A binder for this site on an archaeal YkgJ family cysteine cluster protein faces a mixed surface. Nonpolar side chains lie among charged helical residues and polar loops, so covering them also means displacing water from groups that are well solvated. All structures and binding effects described here are computed predictions, not experimental findings.

Target sequence: MDEDLCQTLSRACDDCHLAGGCCFEARPPLSQKRIDILMENGVSADAIEFVGYKRLRLRQDGFCVLFRDGKCSIHDIKPETCVAGPFTFDIEDDMLQIFLKRESICPMVRFLRANRKAYDALFETSVEKIMDLIRSVPEEEMAQILQIDEPQTDLVAEIRLED

Starting design, a 90-residue minibinder: GPYTFSDDPEEQEREFRELLRELAGVDADSVSKEAIRAFIERNREYFSDNILELFEIALEDDDMVFDVLFFLFEMAVQNGLIDDFVEMLQ

Co-folded model of the target and the binder:
Amino acid sequence: MDEDLCQTLSRACDDCHLAGGCCFEARPPLSQKRIDILMENGVSADAIEFVGYKRLRLRQDGFCVLFRDGKCSIHDIKPETCVAGPFTFDIEDDMLQIFLKRESICPMVRFLRANRKAYDALFETSVEKIMDLIRSVPEEEMAQILQIDEPQTDLVAEIRLED
Amino acid sequence: GPYTFSDDPEEQEREFRELLRELAGVDADSVSKEAIRAFIERNREYFSDNILELFEIALEDDDMVFDVLFFLFEMAVQNGLIDDFVEMLQ
């Protein structure tokens, strides 16, 4: 049940058509390591843009360029922030701040809040992937990423960054 | 939308339960899984295959049926299906 729910929630986000979904108006930042993985798996360099940091492009309709045929075409190798799903982050001073999208934007959050084991498992995975991104992206690009606002989220954790 | 709920999960639940009583005179706990499945089936075009699988898993857990119902309400508001949703409740 609980592990099945976690896996199912992850897949549900891959083909979600909701305005707050992981593939709508999400331009996930990319480390060079992630770019290498994507290109080894057939993603064109045309899908990637540099705007002070590296990220995936959007289609004209607002969906990620890799959202194809109603689903994420790169589920097994998706960027760290896409794996983190409804969790987003900021860094203030030496604190990693973890935010969660409100149910009004991402209704899938309702299922997470209703099942503590699924919530904790996804939260742990999300923090791990966010840390992977932080360690992999050059400092000057991370500074640009941190200027992105994520409205309609709530602070759910703060983690001191040491080492 | 036309329905707003508190950010506090416990208050949200109370507000939604009261809303169902206002809309259809029903307690959320009285809504059958069969009625929920029928609503989902006649409105399949609004759901992806992965969301449909999520519903199947969630409906096997009595504690998650309420959350499916709330999700369906939010979808119904977004897509103009409130009358159909109210019909499911009855």

Mutations always refer to the binder, which initially meets the target mainly through its third and fourth helices.

## Trial 1

The Leu54Phe + Asp67Pro variant is likely to bind the target far more avidly than the starting design. In helix 3, Phe54 keeps the leucine's contacts with target Thr8, Leu9, Met108 and Phe111 and adds Leu5, plausibly filling this nonpolar patch better. In helix 4, Pro67 lies against target Arg110 and Phe111 as aspartate did, but without a charge beside the aromatic ring. Elsewhere, binder Asp61 gains a hydrogen bond to target Asn115, and binder Pro9 reaches target Glu103 and Arg113. The two mutations cannot be credited separately, and both are carried forward.

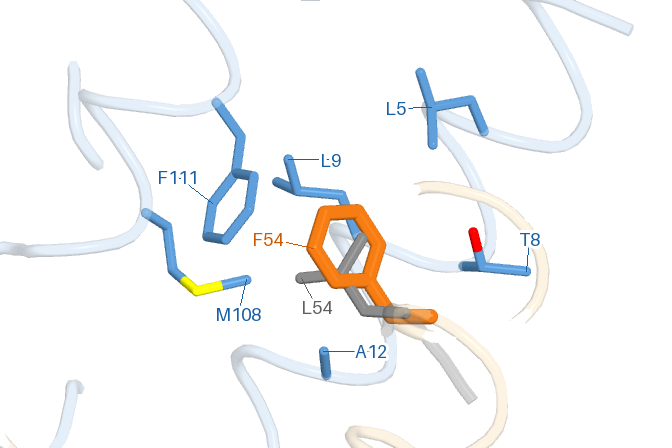
Leu54Phe beside target Leu5, Thr8, Leu9, Met108 and Phe111, with the old side chain grey, the new one orange and target residues blue. In every panel, a dashed line is a polar contact in that particular model; the text counts only contacts that most of the models share.

## Trial 2

Computed for Phe54Glu + Phe70Leu: much weaker binding than the best design so far. Phe54 had occupied the nonpolar patch and Phe70 had rested on target Arg110, but the variant cannot be placed reliably. The cost of burying a carboxylate at position 54 is a reasonable suspect.

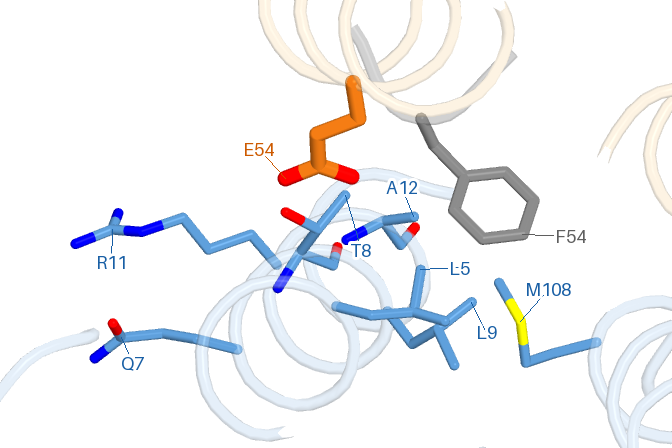
Phe54Glu with target Leu5, Thr8, Leu9 and Met108.

## Trial 3

With Pro9Phe + Phe70Met, interaction with the target is predicted to be strongly disfavoured. In helix 1, Phe9 retains the proline's contact with target Arg113 but loses Glu103. Met70 still lies against target Arg110, although binder Gln12 no longer hydrogen-bonds to that arginine. The bulky ring may unsettle the approach of helix 1.

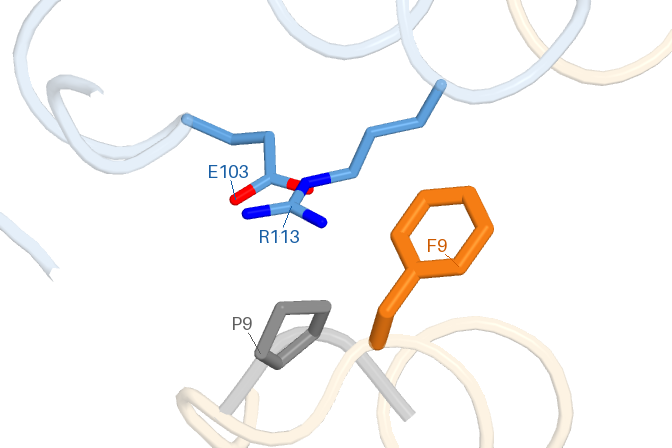
Pro9Phe with target Glu103 and Arg113.

## Trial 4

The Asn50Phe + Glu74Asn variant is expected to bind far less avidly than the best design so far, and no dependable complex emerges. Asn50 had hydrogen-bonded to target Asp15 and the Arg11 backbone, while Glu74 had formed a salt bridge with target Arg110. A phenyl ring cannot supply those hydrogen bonds, nor a neutral amide the charge, and either loss could matter.

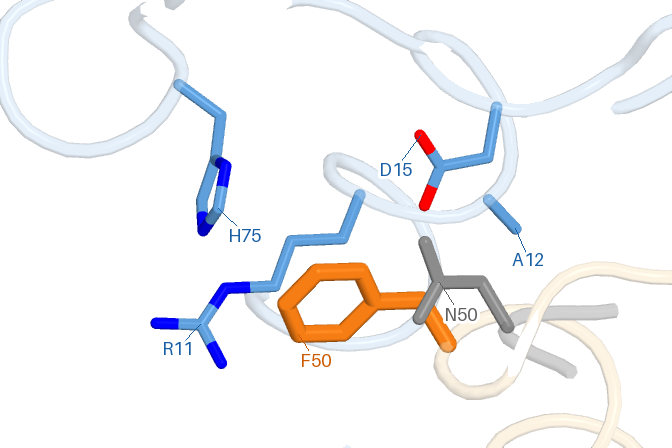
Asn50Phe with target Arg11, Ala12 and Asp15.

## Trial 5

Much weaker binding is computed for Asp7Thr + Asp61Ser + Pro67Ser. Loop residue Thr7 still touches target Arg102 but lacks the aspartate's salt bridge to it and hydrogen bond to Ser104. Ser61 loses the bond to target Asn115, and Ser67 keeps target Phe111 but not Arg110. Small hydroxyl groups appear to substitute poorly at one or more of these positions.

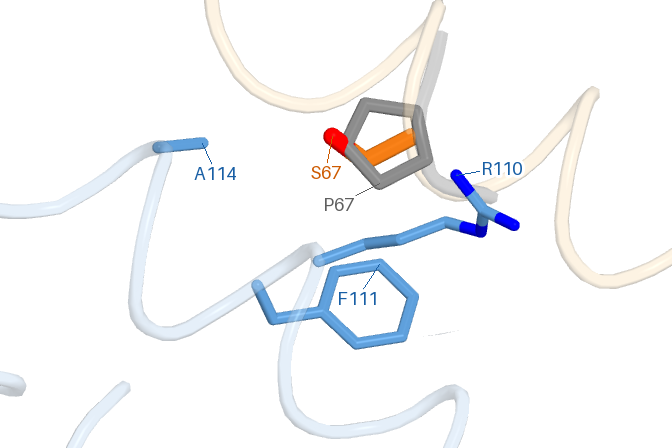
Pro67Ser with target Arg110, Phe111 and Ala114.

## Trial 6

Under Gln12Leu + Glu60Lys + Val68Ile, the modelled interaction is heavily disfavoured. Leu12 trades a hydrogen bond to target Arg110 for packing against Glu103, probably a poor exchange between charged neighbours. Position 60 goes from grazing target Met1 to no persistent contact, and Ile68 meets target Phe111 as valine did.

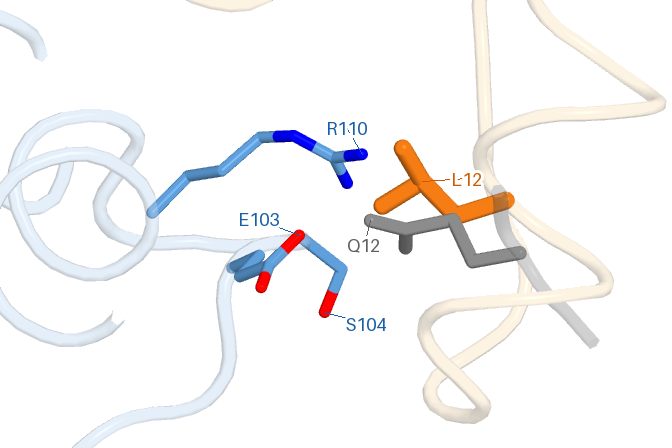
Gln12Leu with target Glu103, Ser104 and Arg110.

## Trial 7

The Glu53Val + Phe71Leu + Gln78Met variant is likely to bind much less avidly than the best design so far. Val53 stays on target Thr8 but forfeits the salt bridge to Arg11, and the smaller Leu71 no longer reaches target Met108. Hydrogen bonds to the target's Arg11 backbone and Asn115 also disappear. Met78 adds target His17 to the existing Leu18 contact, apparently too little to compensate.

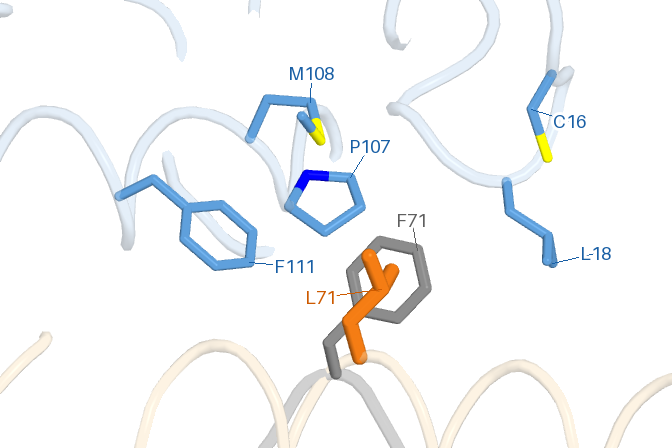
Phe71Leu with target Leu18, Pro107, Met108 and Phe111.

## Trial 8

Computed for Pro9His + Pro67Trp + Glu74Val: far weaker binding to the target. His9 gains a hydrogen bond to target Glu103, and Trp67 extends to target Ala114. However, Val74 gives up target Leu18 and the salt bridge to Arg110, and binder Asp61 loses its hydrogen bond. These losses may outweigh the added contacts.

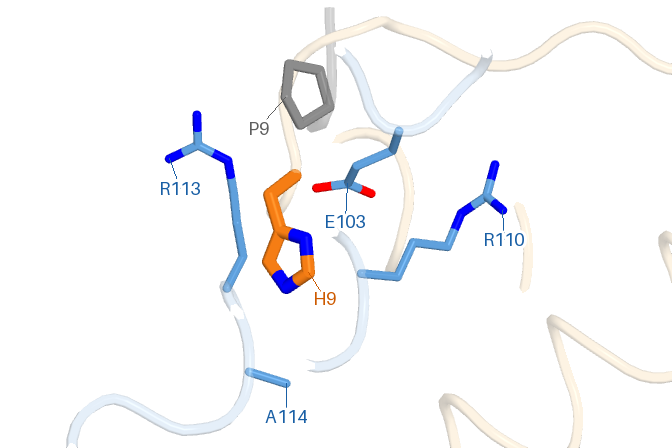
Pro9His with target Glu103, Arg110 and Arg113.

## Trial 9

With Phe54Tyr + Pro67Ala + Phe71Tyr, interaction is expected to be disfavoured. Tyr54 loses target Met108, perhaps because its hydroxyl fits the nonpolar patch awkwardly. Ala67 and Tyr71 keep their predecessors' partners. Binder Asn50 gains a backbone hydrogen bond to target Asp15, but the bond to target Asn115 is again absent.

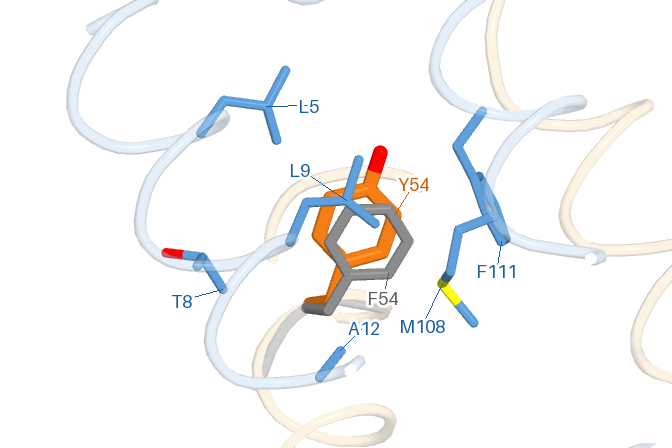
Phe54Tyr with target Leu5, Thr8, Leu9, Met108 and Phe111.

## Trial 10

The Ile51Leu + Phe70Met variant is predicted to bind less avidly than the best design so far. Leu51 still touches target Ala12 and Met70 still touches target Arg110, so their own contacts do not explain the result. Packing elsewhere against target Leu18, Glu103 and Asn115 is reduced, which may reflect a small shift of the binder.

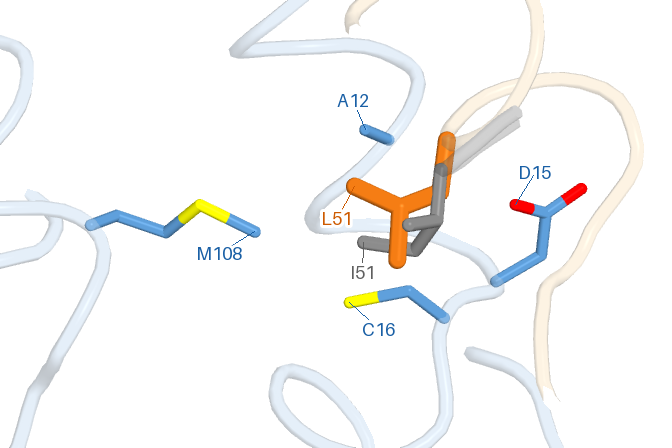
Ile51Leu with target Ala12, Asp15, Cys16 and Met108.

## Trial 11

For Met64Phe + Pro67Arg, computed binding is much weaker. Both new side chains keep the earlier partners and add target Ala114, and Arg67 hydrogen-bonds to the target's Arg110 backbone. Yet binder Phe71 parts from target Phe111, and binder Asp61 from target Asn115. Extra bulk may displace helix 4, and Arg67 also brings a positive charge close to target Arg110.

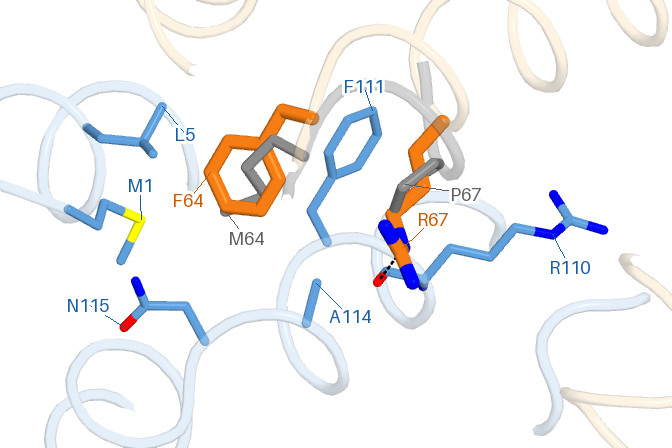
Met64Phe + Pro67Arg with target Leu5, Arg110, Phe111, Ala114 and Asn115.

## Trial 12

Under Tyr46Ile + Met64Leu + Phe71Tyr, interaction with the target is predicted to be favoured. In helix 2, where Tyr46 had no lasting contact, Ile46 makes a backbone hydrogen bond to target His17, which binder Ser48 and Met75 now also touch. Any role for the isoleucine side chain is therefore probably indirect. Leu64 keeps target Leu5 and Phe111 and exchanges Asn115 for the nonpolar Ala114. Tyr71 retains the phenylalanine's contacts with target Leu18, Pro107, Met108 and Phe111; it also appeared in the disfavoured trial 9, so its own effect is unresolved. All three mutations are carried forward.

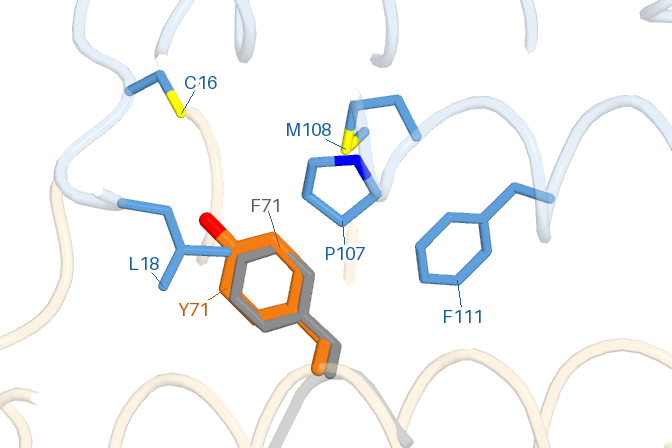
Phe71Tyr with target Leu18, Pro107, Met108 and Phe111.

## Trial 13

The Asp49His + Ile57Leu + Leu64Tyr variant is likely to bind far less avidly than the best design so far, now that of trial 12. Position 49 still only brushes target Asp15, and Leu57 stays on target Leu5 and Thr8. Tyr64 adds target Asn115 and a hydrogen bond to the Phe111 backbone. However, binder Phe54 and Tyr71 both lose target Met108, and binder Asp61 loses its hydrogen bond. As in trial 11, a ring at position 64 may disturb the central packing.

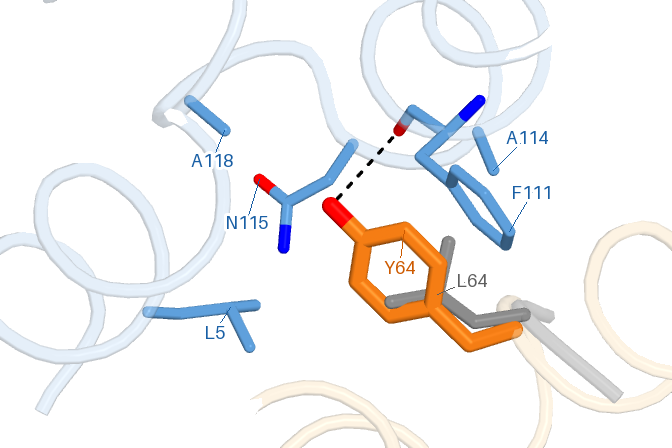
Leu64Tyr with target Leu5, Phe111, Ala114 and Asn115.

## Trial 14

Computed for Asp7Leu + Leu64Asp: much weaker binding, with no trustworthy bound geometry. Leucine cannot reproduce the polar bonds of Asp7 to target Arg102 and Ser104, while Asp64 puts a charge where leucine met target Leu5, Phe111 and Ala114. Either mismatch could account for the result.

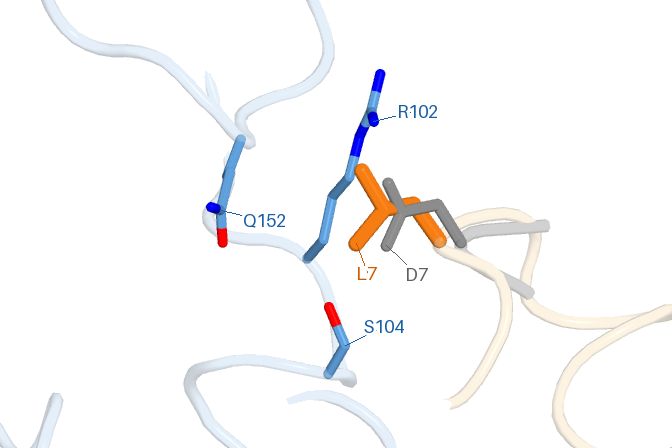
Asp7Leu with target Arg102, Ser104 and Gln152.

## Trial 15

With Asn50Arg + Ile51Phe + Glu74Lys, interaction is expected to be strongly disfavoured. The variant's placement is uncertain, so only the old contacts offer clues. Larger side chains replace Asn50, which bonded to target Arg11 and Asp15, and Ile51, which lay against target Met108. Lys74 reverses the charge facing target Arg110, probably turning attraction into repulsion.

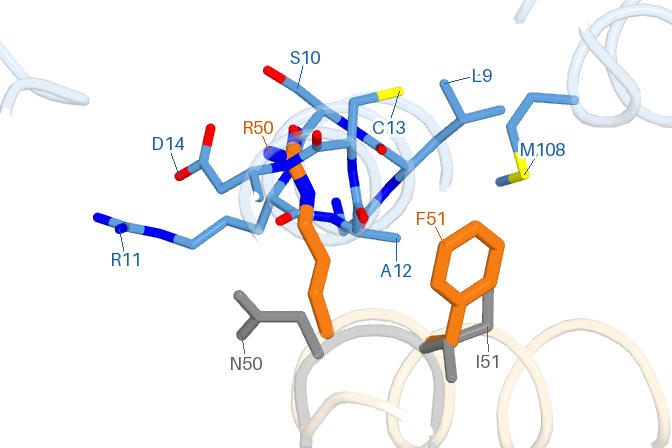
Asn50Arg + Ile51Phe, superimposed on the earlier design's pose, with target Thr8, Arg11, Ala12 and Met108.

## The resulting design

The best design overall is that of trial 12. It carries Tyr46Ile + Leu54Phe + Met64Leu + Asp67Pro + Phe71Tyr and is predicted to bind far better than the starting design, with a confidently modelled interface.

Final sequence: GPYTFSDDPEEQEREFRELLRELAGVDADSVSKEAIRAFIERNREIFSDNILEFFEIALEDDDLVFPVLFYLFEMAVQNGLIDDFVEMLQ

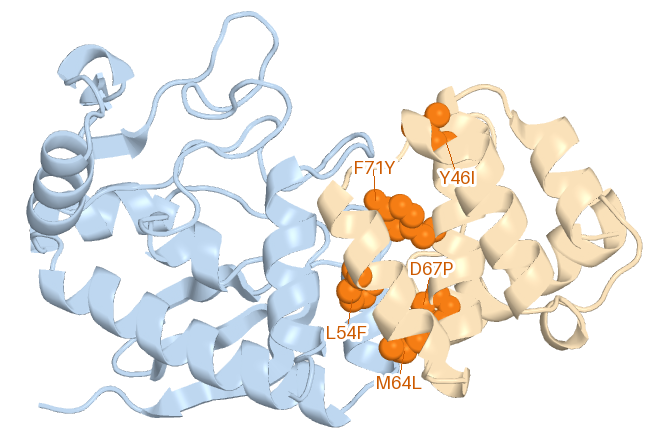
The whole final complex, with the target pale blue, the binder pale orange and side chains that differ from the start as orange spheres.

## What the target asks of a binder

No mutation was tested alone, so preferences at single positions are inferences. The predictions favour a largely nonpolar centre over target Leu5, Leu9, Met108 and Phe111. The binder supplies it with phenylalanine at 54, an aromatic ring at 71, an aliphatic residue such as leucine at 64 and proline at 67, with Phe70 alongside on target Arg110.

Around this centre they favour matched polar partners: binder Asp7 with target Arg102 and Ser104, binder Gln12 and Glu74 with target Arg110, binder Asn50 with target Arg11 and Asp15, binder Asp61 with target Asn115, and the binder backbone at 46 with target His17. They disfavour carboxylates at 54 or 64, bulky replacements at 64 or 67, and the sacrifice of these polar pairs for extra packing.